# A nanobody against HypA, mutation by mutation

The surface this nanobody covers on HypA, a hydrogenase maturation nickel metallochaperone from Butyricicoccus, includes one face of a helix, a neighbouring strand and the loop leading into it. The helix mixes charged and hydrophobic side chains, while the strand offers both side chains and backbone groups for hydrogen bonding.

Target sequence: MHEGAVCREILLIAERAAQQHGIRDITGITLAVGAQSCVNPAQLQFFFEIAKQGTQASHAVLTIEQDDTITGARQEFVRGIEGD

Starting nanobody: QVQLVESGGGLVQAGGSLRLACIASGRTVSFEIMAWFRQAPGKEREFVAAINWSSGTTYYGESVKGRFTISRDNAKNTVYLQMNRLKPEDTAVYFCAALLRAPGSSISASSVVFWGQGTQVTVSS

Computed backbone of the complex, before any changes:
Amino acid sequence: MHEGAVCREILLIAERAAQQHGIRDITGITLAVGAQSCVNPAQLQFFFEIAKQGTQASHAVLTIEQDDTITGARQEFVRGIEGD
Amino acid sequence: QVQLVESGGGLVQAGGSLRLACIASGRTVSFEIMAWFRQAPGKEREFVAAINWSSGTTYYGESVKGRFTISRDNAKNTVYLQMNRLKPEDTAVYFCAALLRAPGSSISASSVVFWGQGTQVTVSS
């Protein structure tokens, strides 16, 4: 799994959710990851800083939250967004 | 791009059963909540059932509790709605929906991030 592609998917979900909730400036995005996730947090943060530029999330902080309750094959979820 | 594709709708006699499927294609990052809503002619979309994709926790609207079962197949990226003891008032277009974490039976259509195209379920008397 390439962290760049993961960032693009995170941003797609976050921007669509922001539109549904009337949020114009996304200031925070929470990604939940399970114990079986192949995501490298440092690499994901690096790519996120690049990918967020020019989007509604350009000021956003990505929070990567470890969640041991995640089961099954799907191991990465956008959990929530914050903003104004 | 996220696509949600519903299947399994059709015409069935009252008391019968149907199984709907929703396939979420082409994504590595998931929505935590997958849900079914339905819309009868002239009415607003009504919450039917939801599953937390990460934990397997399920939620049901009061009108379907005990008759409908939502489940998931992680290997196929598919969510199912098993509808038993169908009644004419279950007649509607059924929509698959993806949401961020919003647990509880009060999940509303305004919280939905992506909608499927819908599949018609018609229950005859």

Nothing here is measured in a lab: the structures are computed, and each outcome is a model's judgement of the interface. Numbering runs sequentially along each chain, without an antibody numbering scheme. Mutations are always in the binder, and each variant is compared with its parent, the best design so far.

## 1. Glu32→Ile and Ser54→Gly

With Glu32→Ile in CDR1 and Ser54→Gly in CDR2, the nanobody is far less likely to bind, by the model, and has no reliable pose. In the parent, Glu32 forms a salt bridge with target Arg79, Ser54 hydrogen-bonds to target Thr71, and both rest against target Phe77. Isoleucine cannot pair with a charge, and glycine loosens a loop, so either could be responsible.

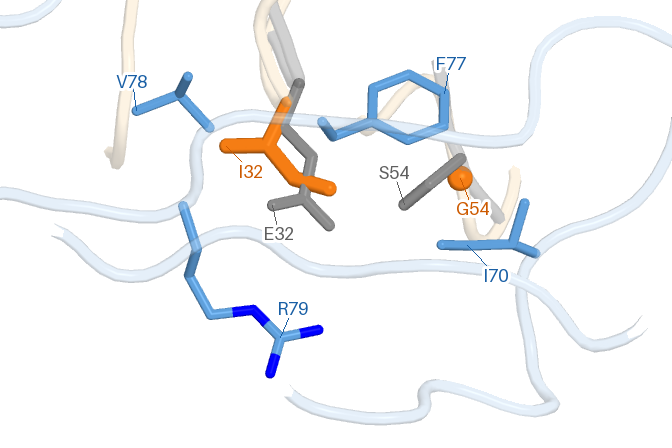
Ser54→Gly and Glu32→Ile near target Ile70, Phe77 and Arg79, with old side chains gray, new ones orange and target residues blue. Here and below, any dashes link polar atoms that lie close in one sampled model; only those that persist from model to model count as bonds in the text.

## 2. Phe31→Arg and Ser111→Ala

The model rates Phe31→Arg with Ser111→Ala far less likely to bind and cannot place it with confidence. Phe31, in CDR1, lies against target Ile13, whereas Ser111, in CDR3, only grazes target His21. Putting a charge beside a hydrophobic side chain is the likelier problem, though the pair does not isolate it.

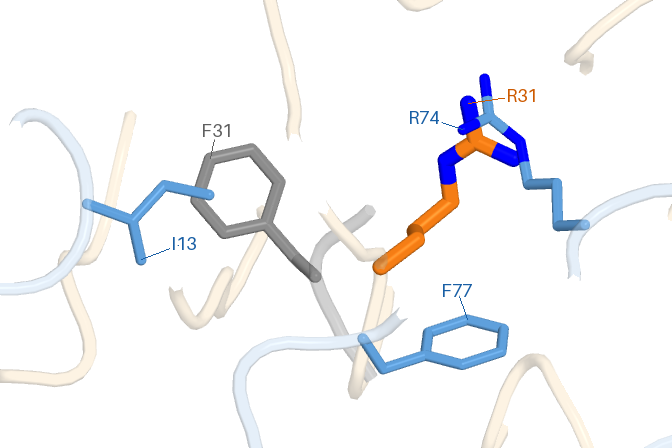
Phe31→Arg, overlaid on the parent's pose, with target Ile13, Arg74 and Phe77.

## 3. Arg101→Gly

Arg101→Gly, in CDR3, leaves the modelled likelihood of binding about the same, and the parent stays. Arginine leans on target Arg79 despite their like charges. Glycine gives up that packing, but it and binder Ala102 gain backbone hydrogen bonds to Arg79, while binder Ser54 loses one to target Thr71. Gains and losses plausibly cancel.

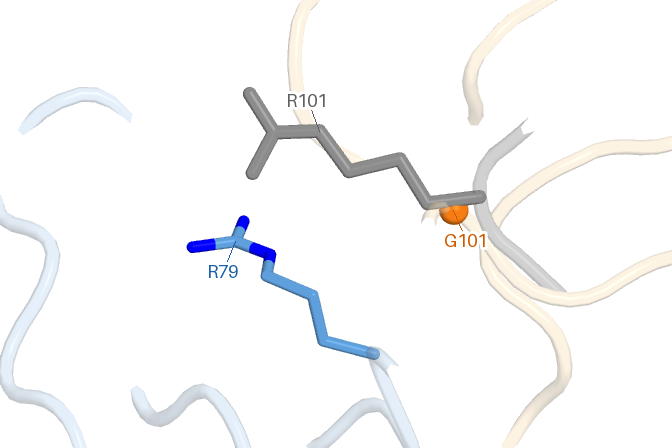
Arg101→Gly beside target Arg79.

## 4. Trp53→Gln

Trp53→Gln, in CDR2, makes the nanobody more likely to bind, by the model, and is carried forward. Tryptophan touches target Arg74 and Phe77; glutamine keeps only Phe77. Elsewhere, binder Arg27 gains a backbone hydrogen bond to target Glu9, and binder Asn77 loses its bond to target Arg74. The large ring seems unnecessary, but these contacts do not clearly explain the gain.

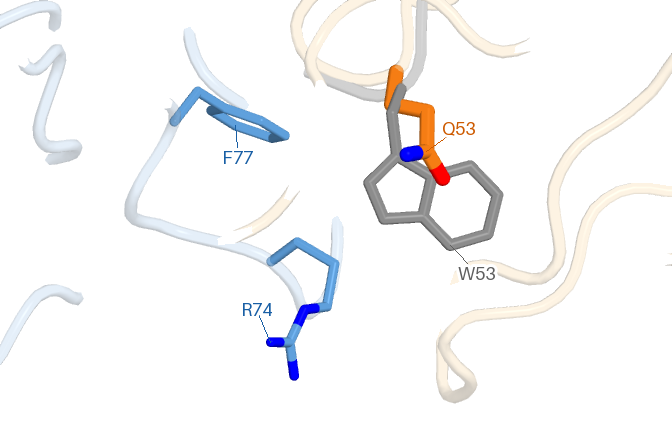
Trp53→Gln with target Arg74 and Phe77.

## 5. Ser30→Gly and Glu32→Gln

Combining Ser30→Gly and Glu32→Gln in CDR1 gives a variant the model finds less likely to bind. Glycine still pairs with the target strand through its backbone, but lacks serine's hydrogen bond to target Arg74 and its packing against Arg74 and Phe77. Neutral glutamine loses the salt bridge to target Arg79, and binder Arg101 also leaves that residue. Backbone pairing apparently cannot replace these side-chain contacts.

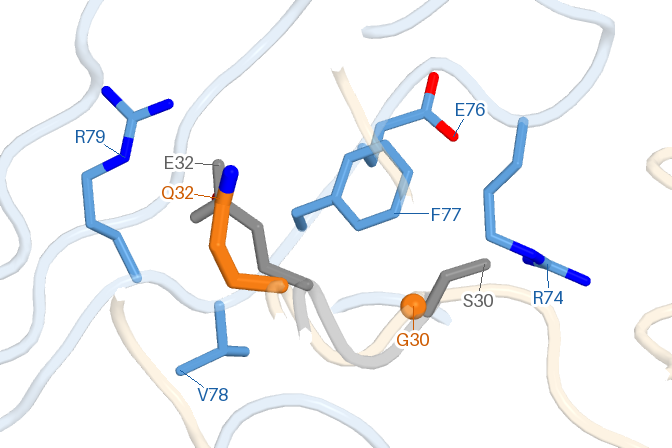
Ser30→Gly and Glu32→Gln with target Arg74, Glu76, Phe77, Val78 and Arg79.

## 6. Ser54→Ile and Phe114→Gln

By the model, Ser54→Ile with Phe114→Gln is about as likely to bind as the parent, which is retained. Isoleucine trades the hydrogen bonds to target Thr71 for packing against target Ile70, still touching Phe77. In CDR3, glutamine hydrogen-bonds to target Arg16 where phenylalanine lay against it. Each position exchanges one kind of interaction for another, which may explain the even result.

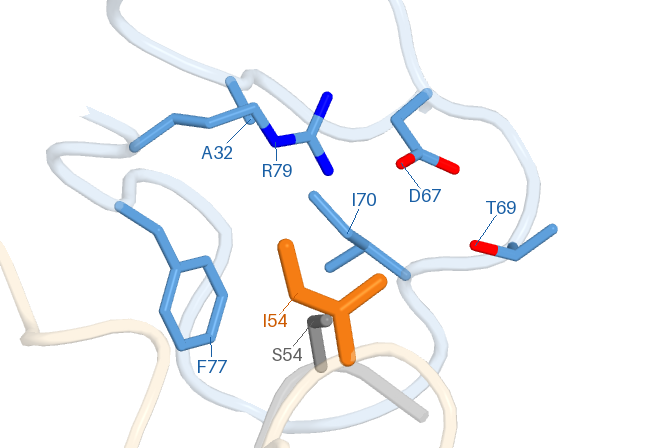
Ser54→Ile among target Thr69, Ile70, Phe77 and Arg79.

## 7. Gln53→Leu and Ser54→Asn

Gln53→Leu and Ser54→Asn together make binding less likely in the model. Leucine holds no lasting target contact, and asparagine touches only target Ile70, so both positions let go of target Phe77. The hydrogen bonds to target Thr71 from position 54 and framework Arg72 also disappear. Unlike in variant 6, this part of CDR2 seems to get little in return.

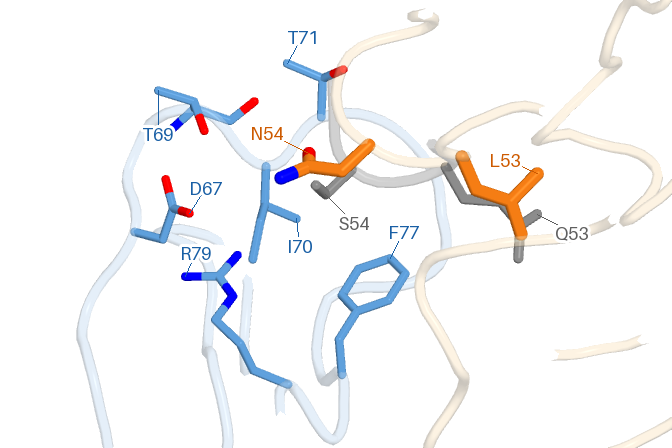
Ser54→Asn and Gln53→Leu with target Ile70, Thr71 and Phe77.

## 8. Ser30→Val and Val112→Gln

The variant carrying Ser30→Val and Val112→Gln is far less likely to bind, by the model, and no dependable pose emerges. Ser30 sits against target Arg74 and Phe77 and pairs with the backbone of target Glu76, while Val112 in CDR3 merely brushes target Gln20. Branched valine may fit poorly in serine's place, but the glutamine could also contribute.

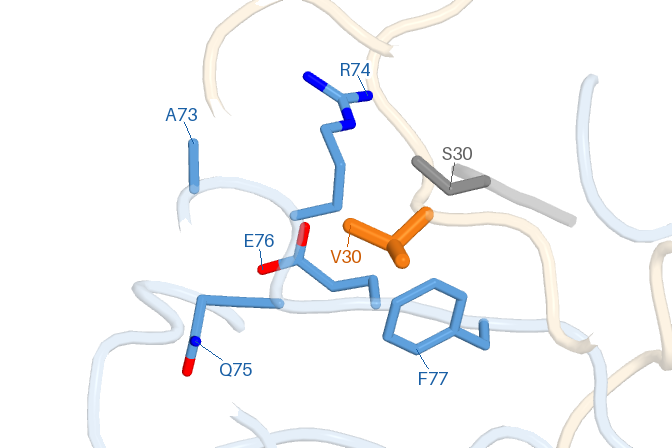
Ser30→Val, overlaid on the parent's pose, with target Arg74, Glu76 and Phe77.

## 9. Val29→Ile and Val113→Ile

Val29→Ile with Val113→Ile is more likely to bind, according to the model, and becomes the parent. In CDR1, Ile29 keeps valine's contacts with target Glu9, Ile13 and Phe77 and also reaches Val6 and Glu76. In CDR3, Ile113 stays against target Ala17 and exchanges packing on target Arg16 for a backbone hydrogen bond. An extra carbon plausibly fills the space between helix and strand better at position 29, though the credit belongs to the pair.

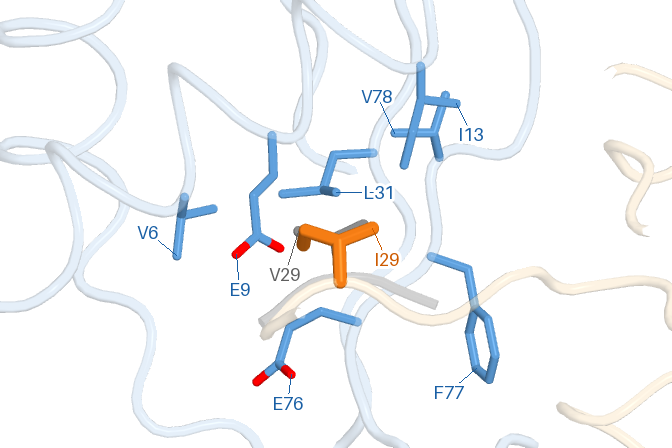
Val29→Ile among target Val6, Glu9, Ile13, Glu76 and Phe77.

## 10. Arg101→Tyr and Ile113→Val

With Arg101→Tyr and Ile113→Val, the model considers binding far less likely. Tyrosine still rests on target Arg79, without the like charge, and valine keeps the contacts with target Arg16 and Ala17. The contacts do not explain so large a drop. Since earlier parents carry Val113, suspicion falls more on the tyrosine.

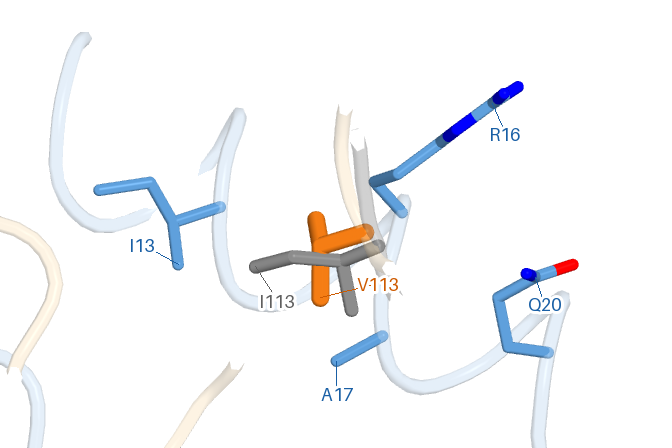
Ile113→Val with target Ile13, Arg16, Ala17 and Gln20.

## 11. Leu100→Phe

Leu100→Phe, in CDR3, yields a nanobody less likely to bind, by the model. Leucine sits against target Ala17, Val78 and Gly80; phenylalanine keeps these and adds Ile13, Arg79 and Ile81. Touching more is not necessarily fitting better: the rigid ring may be too bulky for this spot between helix and strand.

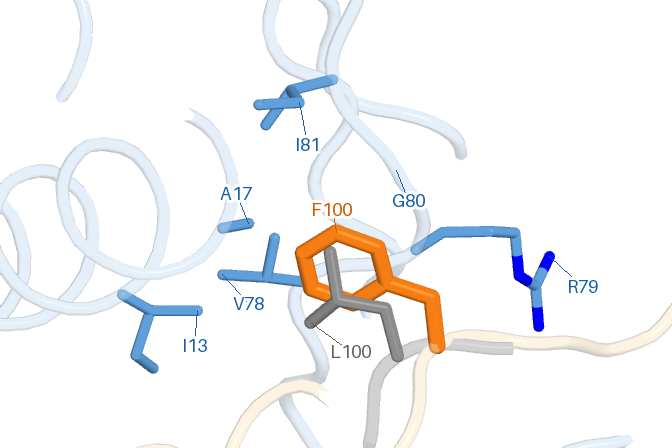
Leu100→Phe among target Ile13, Ala17, Val78, Gly80 and Ile81.

## 12. Arg27→Phe and Ser110→His

The model judges Arg27→Phe with Ser110→His more likely to bind, and both are carried forward. In CDR1, a backbone hydrogen bond from Arg27 to target Arg74 gives way to a ring lying against target Ile13, and binder Ile29 now reaches target Ile10. In CDR3, His110 makes a backbone hydrogen bond with target Gln20, which serine hardly touches. Better hydrophobic cover of the helix and the added bond may both help.

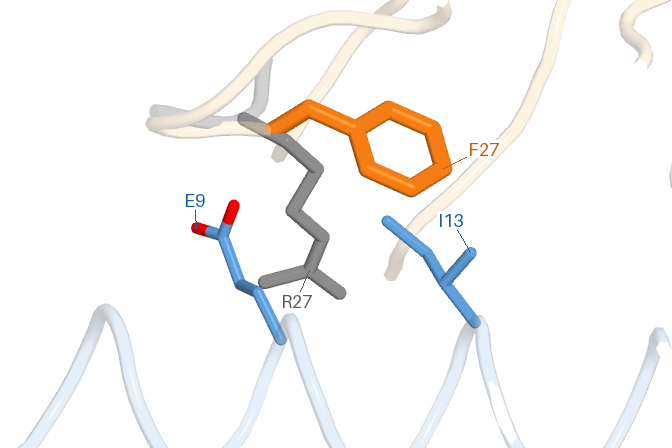
Arg27→Phe with target Glu9 and Ile13.

## 13. Ser55→Ala and Val112→Ile

Ser55→Ala with Val112→Ile is far less likely to bind, by the model, which finds no convincing pose. In the parent, Ser55 in CDR2 only skims target Thr71, and Val112 is just as loosely associated with target Gln20. Such faint contacts do not account for the result; an effect on loop shape is possible.

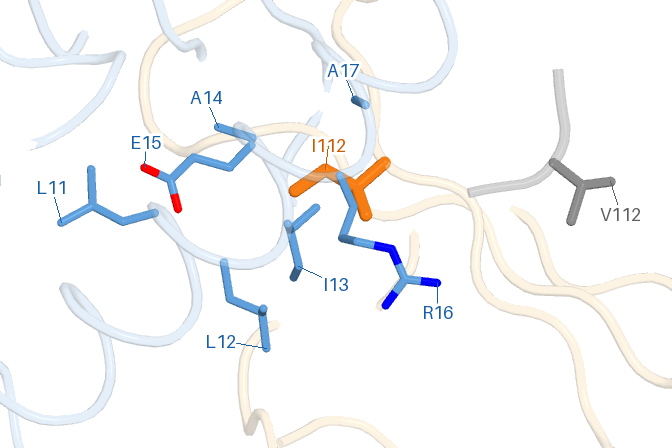
Val112→Ile, overlaid on the parent's pose, beside the target helix from Leu11 to Ala17.

## 14. Phe114→Pro

Phe114→Pro alone makes modelled binding far less likely and leaves the pose uncertain. Phenylalanine covers target Leu12 and Arg16. Proline has a short reach, lacks a backbone NH and restricts the chain. Because glutamine is tolerated here in variant 6, distortion of CDR3 is a better guess than loss of the aromatic ring alone.

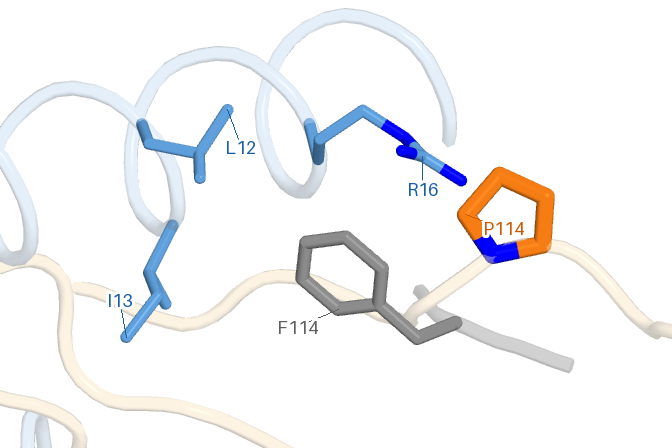
Phe114→Pro, overlaid on the parent's pose, with target Leu12, Ile13 and Arg16.

## 15. Gln53→Met and Arg101→Tyr

Pairing Gln53→Met with Arg101→Tyr produces a variant far less likely to bind, by the model. Methionine scarcely meets target Phe77, and tyrosine loses arginine's packing and backbone hydrogen bond with target Arg79. Binder Ile29 loses target Ile13 and binder His110 loses target Gln20, while framework Asn74 gains contacts with target Ala73 and Arg74. This suggests that the nanobody shifts away from the helix.

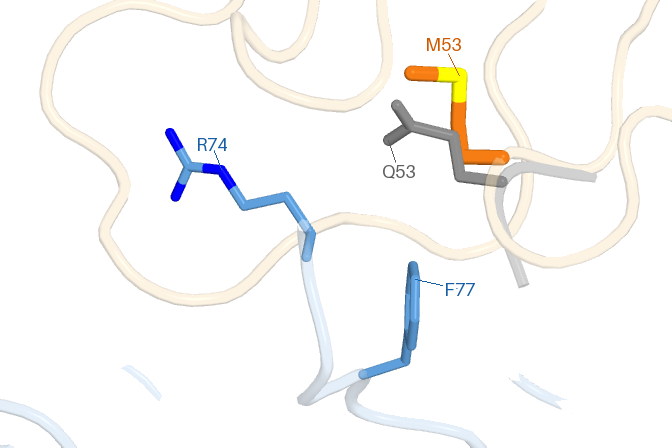
Gln53→Met with target Arg74 and Phe77.

## 16. Ser55→Arg and Phe114→Met

By the model, Ser55→Arg with Phe114→Met is less likely to bind. Where serine had almost no contact, arginine forms a salt bridge with target Asp67 and a hydrogen bond with Thr69, but also approaches the positive target Arg79. Methionine keeps target Arg16 and loses Leu12, and binder Ile113 loses its backbone bond to Arg16. Repulsion and a looser hold on the helix may outweigh the new salt bridge.

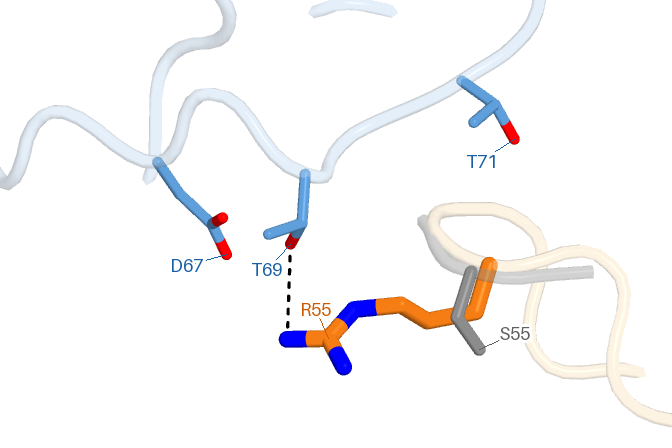
Ser55→Arg with target Asp67, Thr69 and Thr71.

## 17. Ser30→His and Arg101→Val

Ser30→His with Arg101→Val comes out far less likely to bind in the model. Histidine keeps serine's contacts and adds hydrogen bonds to target Arg74 and the Val78 backbone, but valine nearly loses touch with target Arg79. Binder Phe27, Ile29 and His110 lose contact with target Ile13, Ile10 and Gln20, respectively. Local gains on the strand seem not to repay losses along the helix.

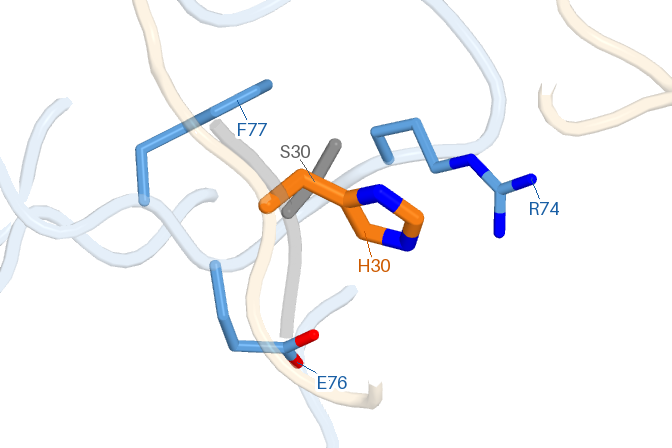
Ser30→His with target Arg74, Glu76 and Phe77.

## What this target wants from a binder

The best design is variant 12, carrying Arg27→Phe, Val29→Ile, Trp53→Gln, Ser110→His and Val113→Ile. By the model, it is far more likely to bind than the starting nanobody, and its interface is predicted with confidence.

Final nanobody: QVQLVESGGGLVQAGGSLRLACIASGFTISFEIMAWFRQAPGKEREFVAAINQSSGTTYYGESVKGRFTISRDNAKNTVYLQMNRLKPEDTAVYFCAALLRAPGSSISAHSVIFWGQGTQVTVSS

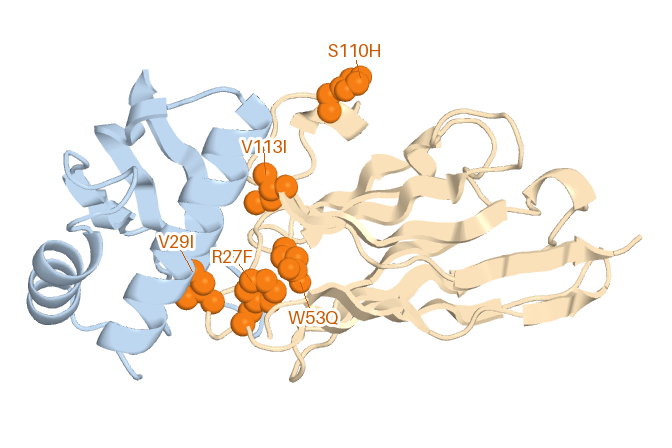
The final complex, with the target pale blue, the binder pale orange and side chains that differ from the start as orange spheres.

On the helix, the predictions favor hydrophobic cover. Binder Phe27, Ile29 and Phe31 gather around target Ile13, while Ile113 and Phe114 span target Leu12, Arg16 and Ala17. Hydrogen bonds from binder Thr28 to target Glu9, and from His110 to target Gln20, hold either end.

Along the strand and loop, they favor mostly polar residues: a small serine at binder position 30 pairing with the target Glu76 backbone, an acid at 32 facing target Arg79, and glutamine over tryptophan at 53 against target Phe77. Binder Ser54 and Arg72 hydrogen-bond to target Thr71, although position 54 shows some latitude. Leucine suits position 100, and arginine or glycine suits 101.

The predictions argue against phenylalanine at binder position 100 and proline at 114. On the weaker evidence of paired mutations, they also discourage a charge at 31, tyrosine or valine at 101, and replacing Ser30, Glu32, Ser55 or Val112. Overall, they favor side chains that fit while keeping both helix and strand engaged.